The target was ribosomal RNA small subunit methyltransferase G from Alphaproteobacteria, or possibly one domain of it. Its site was a mostly helical surface, with hydrophobic side chains bordered by charged residues and loops.

Target sequence: MAIYSRLLEKWQKAINLVGPLTLTDIPERHFFDSAQMFRYVLNTDCKLADLGSGAGFPGMVLAMLGVREVHLVESDIRKATFLREVSRETNTPVTIHDIRAEAVEIPGLDVITARAMAPLKDLLVHMDRLTTKDHAIYGLFAKGLQHQEEIDKARKQWDFEAELFPSETDLSGKILRIKNLSRK

Starting minibinder, 63 residues: MTELEELRAEFARLWERFLVASGNLGDPASAVERARLVVRLQDVLARYEAARARAERRRRRRQ

Backbone model:
Amino acid sequence: MAIYSRLLEKWQKAINLVGPLTLTDIPERHFFDSAQMFRYVLNTDCKLADLGSGAGFPGMVLAMLGVREVHLVESDIRKATFLREVSRETNTPVTIHDIRAEAVEIPGLDVITARAMAPLKDLLVHMDRLTTKDHAIYGLFAKGLQHQEEIDKARKQWDFEAELFPSETDLSGKILRIKNLSRK
Amino acid sequence: MTELEELRAEFARLWERFLVASGNLGDPASAVERARLVVRLQDVLARYEAARARAERRRRRRQ
Repeated sequence: MAIYSRLLEKWQKAINLVGPLTLTDIPERHFFDSAQMFRYVLNTDCKLADLGSGAGFPGMVLAMLGVREVHLVESDIRKATFLREVSRETNTPVTIHDIRAEAVEIPGLDVITARAMAPLKDLLVHMDRLTTKDHAIYGLFAKGLQHQEEIDKARKQWDFEAELFPSETDLSGKILRIKNLSRK
Repeated sequence: MTELEELRAEFARLWERFLVASGNLGDPASAVERARLVVRLQDVLARYEAARARAERRRRRRQ
């Protein structure tokens, strides 16, 4: 059993790293789902921030697959400690920010990812705050059945381009790539 | 076993080897193995995406 899967099982007993688990799903589902998002990273030679990283999905997996500079943002200290252990044990260099997403500062950011069920409008607030002058960023966000409703609501306050890609683990969901964000 | 199921299984096998190699980078052979596995994993993901698109087109034609 691979070290990441073993660490997930070990730490899941002590803390709630992931939602409800089954033995047949959890390692493969999380790894594969995260890996599918790699296909939508436009340039792997980039600076990426994964918001609410949790057990490292997708951010840790993206770092393992070759995204150059990955920042994991996770405010729960116990989850951040888990992420540091995975980074060390798998020799996967990442920068771990154990603070709230609202407080993180990452100059020159190219990409934001999130797999958490945070509302799109809140993710767009983070995306707008982390955008610096003359350095456009885009977002990759996993969304469920209500993805179109969330897009429609967000468009009341924001202008943006949205591309939708299939989700392999949630057939009613989508992966959203959000670009050219501006406030109305 | 469908093509998509076969590709998922291939991904899982390669991912397991990849994590083992990643935990043993003090061994130069493991570093080489890890680098090759990244390329193979990326290829499997691309093939999966293509197979999914073909399967979706076939399903739509039957409807």

All structures and binding outcomes here were computed, and none was measured.

The binder began with two helices against the site. Its Phe11, Trp15, Phe18 and Leu19, on the first, covered a patch that included target Phe31, Phe32 and Met64, while the second ran from target Leu65 past Arg39 to Glu168. Each step made replacements in the parent, the best design up to that point.

## Step 1: Glu16Met + Phe18Thr + Arg34Gln

Binder Glu16 had hydrogen-bonded to the backbone of target Ala2, and Phe18 had rested on target Met64, which Arg34 only grazed. Predicted binding was far weaker, and the parent stayed. Met16 reached target Tyr4, but Thr18 held no steady contact. Losing the aromatic cover over Met64 was a plausible cause, though it was not tested alone.

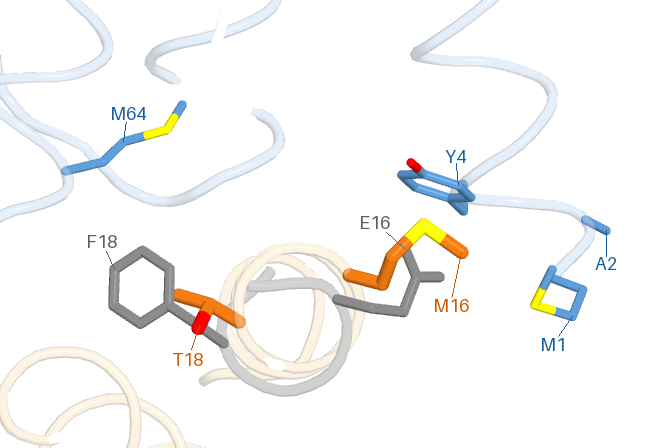
Glu16Met and Phe18Thr near target Ala2, Tyr4 and Met64, with old side chains gray, new ones orange and target residues blue. Dashes in these pictures mark polar contacts in a single prediction; only those that persist from model to model count as bonds in the text.

## Step 2: Phe18Tyr + Ala46His + Arg52His

In the parent, Phe18 touched target Met64, Ala46 brushed target Arg39, and Arg52 engaged target Tyr40, Pro166 and Glu168. The variant was much less likely to bind, by the model, and was dropped. Tyr18 kept Met64 and bonded to its backbone, while His46 had no steady partner. His52 retained only Glu168, without the earlier salt bridge, so its shorter, mostly neutral side chain may have contributed.

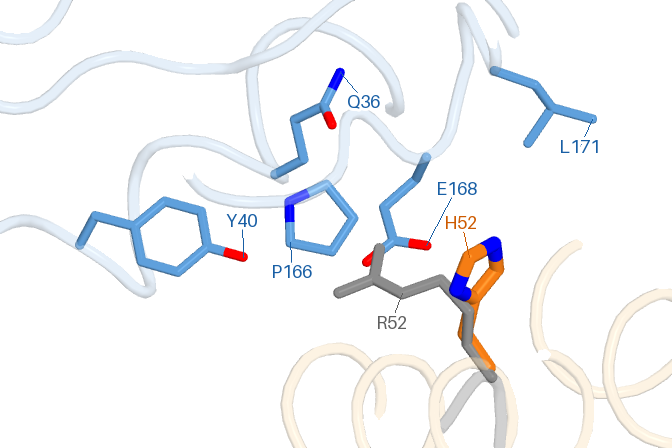
Arg52His beside target Tyr40, Pro166 and Glu168.

## Step 3: Arg8Trp + Ser22Asp + Tyr48Glu

Binder Arg8 and Tyr48 had lain against target Phe32, with Tyr48 also bonded to target Glu168, and Ser22 had met target Thr90 and Asn91. Predicted binding was much weaker, so none was kept. The model could not place this binder reliably. Glu48 may have been repelled by Glu168, but the three effects could not be separated.

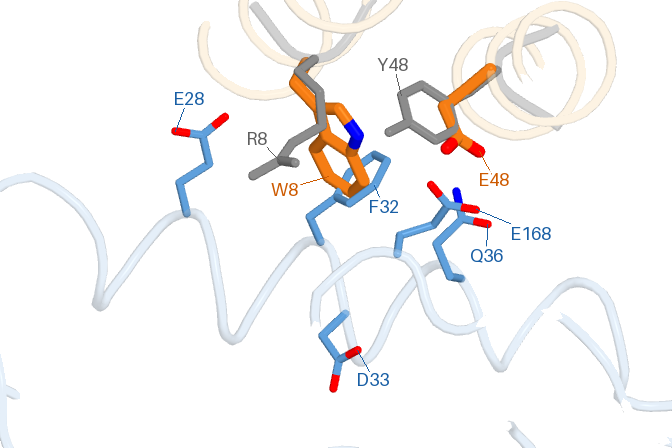
Arg8Trp and Tyr48Glu with target Glu28, Phe32 and Glu168.

## Step 4: Glu16Asp + Leu25Lys + Ala46Ser

Binder Glu16 had contacted target Ala2, Leu25 in the loop had touched target Asn91, and Ala46 had skimmed target Arg39. Predicted binding was about the same, and the parent remained. Asp16 and Ser46 made no lasting contacts, while Lys25 lay against target Glu89, near the like charge of target Arg88. These positions seemed tolerant, unless gains and losses cancelled.

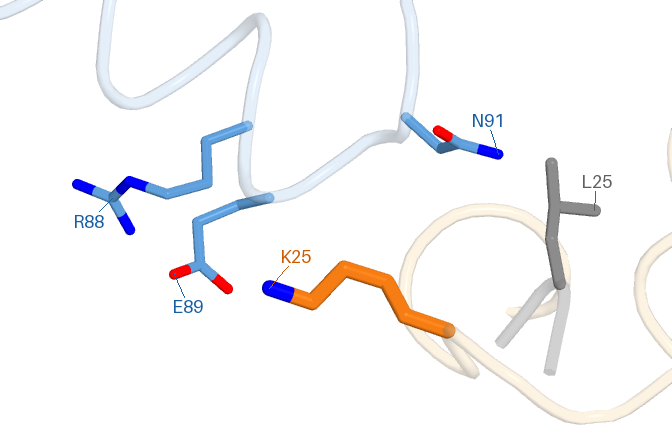
Leu25Lys near target Arg88, Glu89 and Asn91.

## Step 5: Leu19Ile

Binder Leu19 had nestled among target Ala2, Tyr4, Phe31 and Met64. The replacement left predicted binding essentially unchanged and was not adopted. Ile19 kept Ala2 and Met64 and traded the aromatic rings for target Ile3. An equally large hydrophobic side chain apparently served about as well.

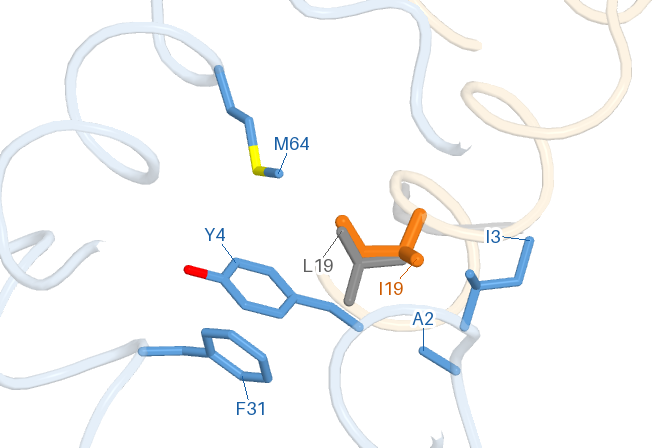
Leu19Ile among target Ala2, Ile3, Tyr4, Phe31 and Met64.

## Step 6: Arg34Gln + Leu41Thr + Leu45Gln

On the binder's second helix, Arg34 had grazed target Met64, Leu41 had covered target Leu65, and Leu45 had touched target Phe32, Ala35 and Arg39. This design was predicted to bind far more weakly and was discarded. No dependable pose emerged. Making both leucines polar probably removed much of this helix's hydrophobic packing.

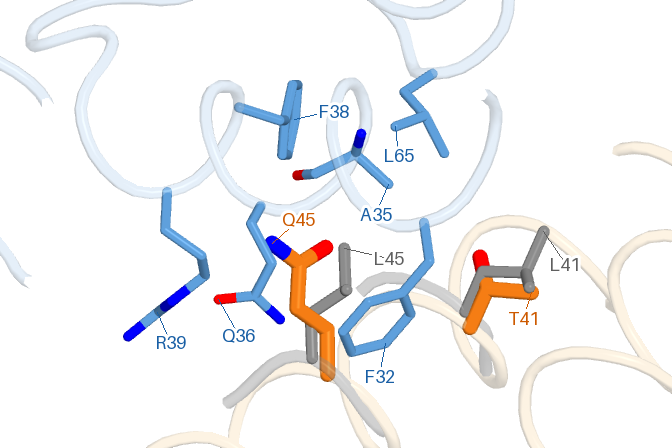
Leu41Thr and Leu45Gln with target Phe32, Ala35, Arg39 and Leu65.

## Step 7: Tyr48Lys

Binder Tyr48 had leaned on target Phe32 and hydrogen-bonded to target Glu168. With lysine, predicted binding was far weaker, and the parent stood. The binder took a different pose, in which Lys48 formed a salt bridge with target Glu28. A charged group seemed a poor fit beside the Phe32 ring.

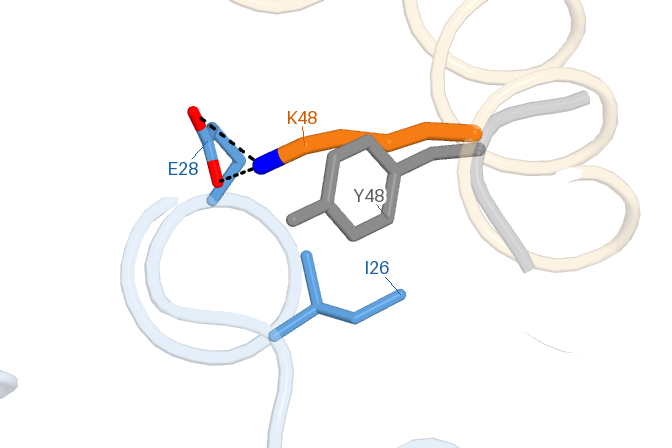
Tyr48Lys with target Ile26 and Glu28.

## Step 8: Glu49Arg

Binder Glu49 had formed a salt bridge with target Arg39. Reversing the charge made the design much less likely to bind, by the model, so glutamate stayed. The binder's placement became uncertain, probably because an attractive pair had become two repelling arginines.

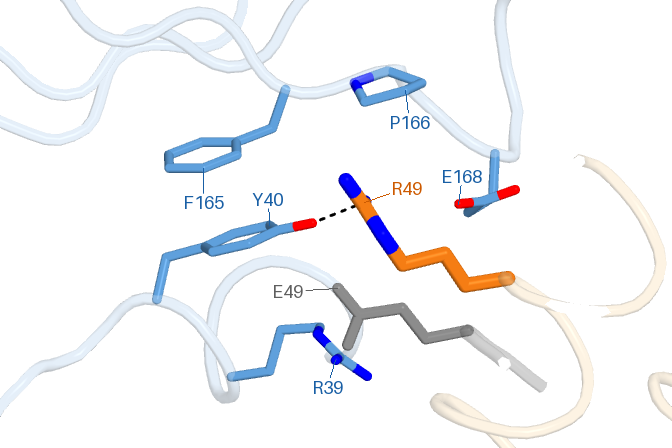
Glu49Arg near target Arg39, Tyr40 and Glu168.

## Step 9: Leu45Asp

The parent's Leu45 sat against target Phe32, Ala35 and Arg39. The variant was predicted to bind much more weakly and was set aside. It had no trustworthy pose. Burying a carboxylate strips it of water, a cost that nearby Arg39 presumably could not repay.

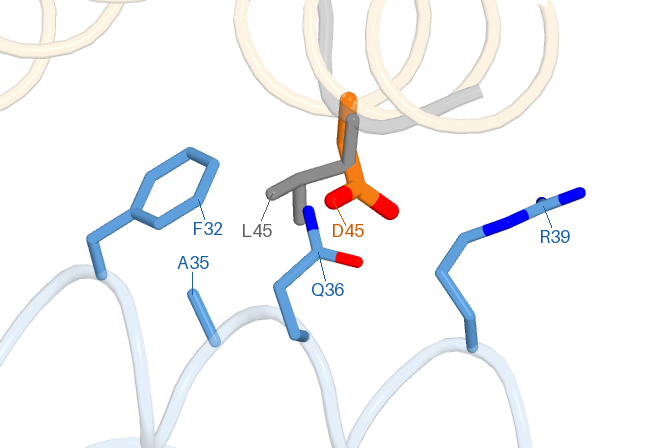
Leu45Asp with target Phe32, Ala35, Gln36 and Arg39.

## Step 10: Tyr48Met

Binder Tyr48 had combined packing against target Phe32 with a hydrogen bond to target Glu168. The methionine variant was predicted to bind more tightly and became the parent. Met48 kept only Phe32. Elsewhere, binder Arg8 and Arg34 gained bonds to the backbones of target Glu168 and Thr90, respectively, and binder Val38 met target Leu65. Binder Leu45 lost Phe32 and Arg39 of the target. A flexible, nonpolar side chain may have let the helices settle better, outweighing the lost hydrogen bond.

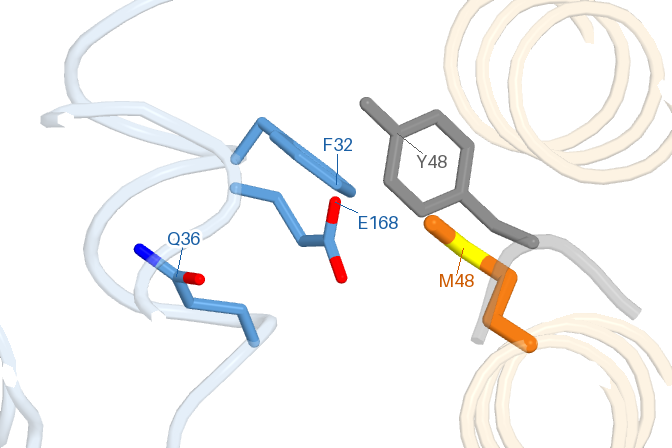
Tyr48Met beside target Phe32, Gln36 and Glu168.

## Step 11: Glu16Lys + Phe18Tyr + Glu49Asn

In the new parent, Glu16 scarcely reached target Ala2, Phe18 covered target Met64, and Glu49 bonded to target Arg39 and Tyr40. Predicted binding was far weaker, and nothing was carried forward. The binder shifted, bringing Tyr18 to target Phe32 and Glu168 and Asn49 loosely near target Asp25, with Lys16 unengaged. Loss of the Arg39 salt bridge was a likely contributor, consistent with step 8.

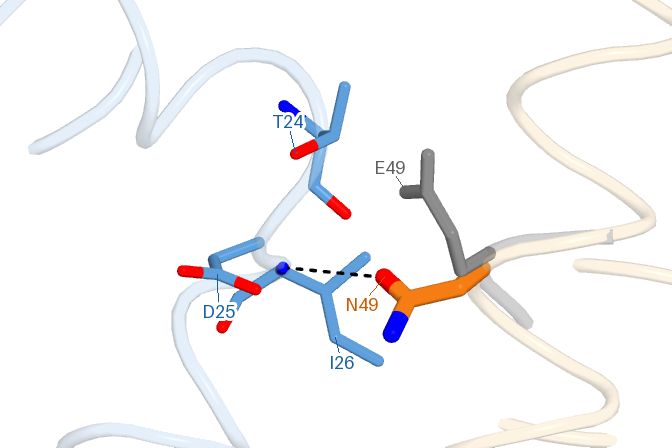
Glu49Asn with target Thr24, Asp25 and Ile26.

## Step 12: Glu16Arg + Ser22Ala + Gln42Arg

Binder Glu16 had brushed target Ala2, and Ser22 had touched target Thr90. Binder Gln42 had lain on target Phe38 while bonding to the backbone of target Leu65. Predicted binding was stronger, and all three replacements entered the parent. Arg16 formed a salt bridge with target Glu28, and Arg42 preserved both glutamine contacts. Ala22 made only light contact, but binder Leu25 gained packing against target Glu89 and Thr90. Either the added positive charge or the closer loop could have helped.

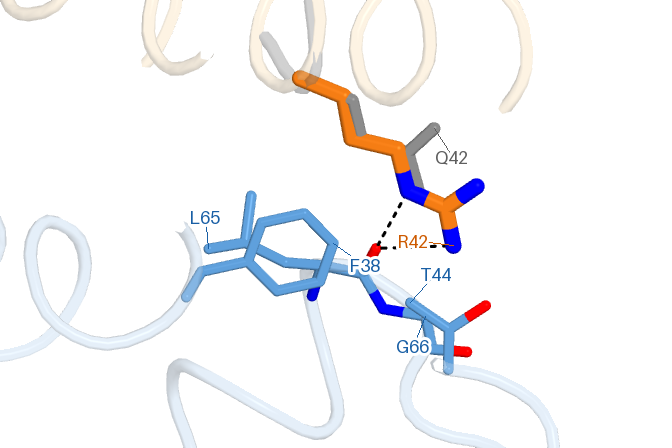
Gln42Arg near target Phe38, Thr44, Leu65 and Gly66.

## Step 13: Arg16Ser

Binder Arg16 had paired with target Glu28. The serine variant was about as likely to bind, by the model, and the parent kept arginine. Ser16 had no stable contact, which suggested that this salt bridge mattered little and did not explain the previous gain.

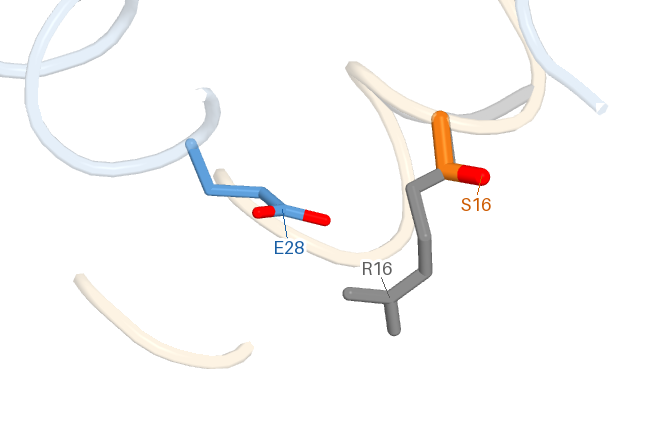
Arg16Ser opposite target Glu28.

## Step 14: Leu19Val

Binder Leu19 had still spanned target Ala2, Tyr4, Phe31 and Met64. Predicted binding was weaker with valine, so leucine was retained. Val19 touched only target Tyr4 and Leu7, and binder Trp15 lost target Leu65. One carbon smaller than leucine or isoleucine, valine seemed too short to reach Met64.

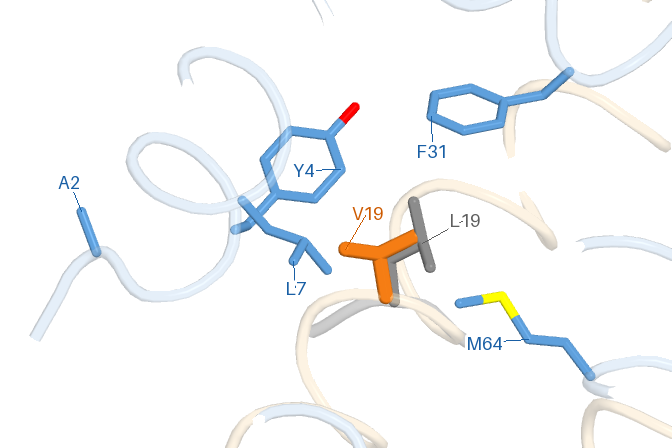
Leu19Val among target Tyr4, Leu7, Phe31 and Met64.

## Step 15: Leu4Ala + Arg34Ile + Glu49Ala

Binder Leu4 had hardly touched target Glu168, Arg34 had hydrogen-bonded to target Thr90, Asn91 and Thr92, and Glu49 had held target Arg39 and Tyr40. By the model, the variant was far less likely to bind, and it was dropped. Its position could not be assigned with confidence. Removing two sets of polar contacts was the likely reason, though their shares were unknown.

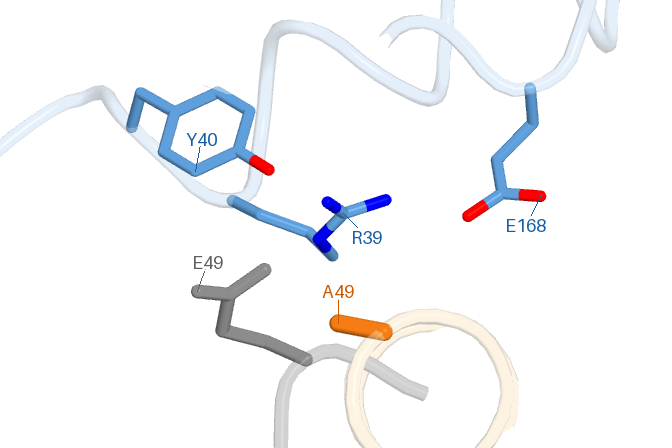
Glu49Ala near target Arg39, Tyr40 and Glu168.

## Step 16: Leu45Pro

In this parent, Leu45 rested on target Ala35 and Phe38. Proline gave much weaker predicted binding and was not kept. Pro45 touched target Phe32, Ala35 and Gln36, but binder Glu49 lost its bond to target Tyr40, and binder Leu19 lost target Ala2 and Met64. Lacking a backbone amide hydrogen, proline may have distorted the helix and disturbed the wider fit.

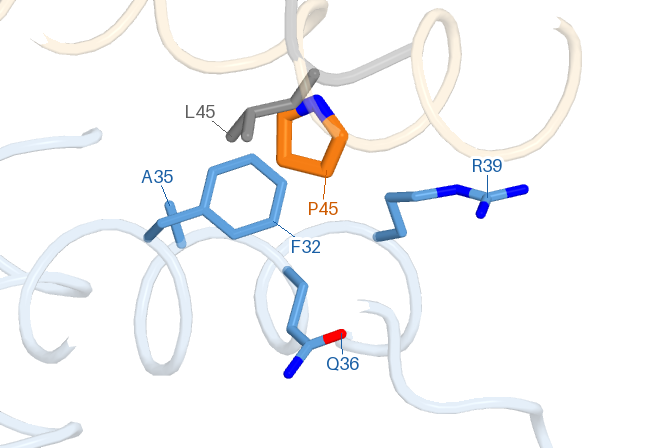
Leu45Pro with target Phe32, Ala35, Gln36 and Arg39.

## The final design and what the target wanted

The best design came from step 12 and carried Glu16Arg + Ser22Ala + Gln42Arg + Tyr48Met. It was predicted to bind far more tightly than the start, with a confidently modelled interface.

Final sequence: MTELEELRAEFARLWRRFLVAAGNLGDPASAVERARLVVRLRDVLARMEAARARAERRRRRRQ

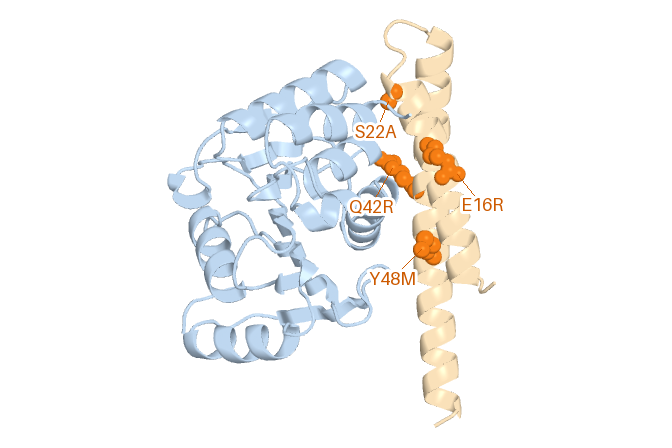
The whole final complex, with the target pale blue, the binder pale orange and side chains that differ from the start as orange spheres.

The predictions favored a hydrophobic face shared between two helices. On the first, binder Phe11, Trp15, Phe18 and Leu19 covered the patch around target Phe31, Phe32 and Met64, although Phe11 and Trp15 were never varied. Position 19 did best with the bulk of leucine or isoleucine. On the second, the favored design had Val38 and Leu41 against target Leu65, Leu45 over target Ala35 and Phe38, and methionine in preference to tyrosine at 48, beside target Phe32.

Among polar contacts, the predictions most clearly favored an acidic residue at binder position 49, facing target Arg39. Binder Arg34 and Arg52 appeared worth keeping, but like Phe18 and Leu41 they were changed only in combinations. Binder Arg42 supplied both packing and a hydrogen bond to the target backbone, while position 16 was permissive. The choices to avoid, by the model, were aspartate or proline at 45, lysine and probably other charges at 48, a positive charge at 49, and a smaller side chain at 19.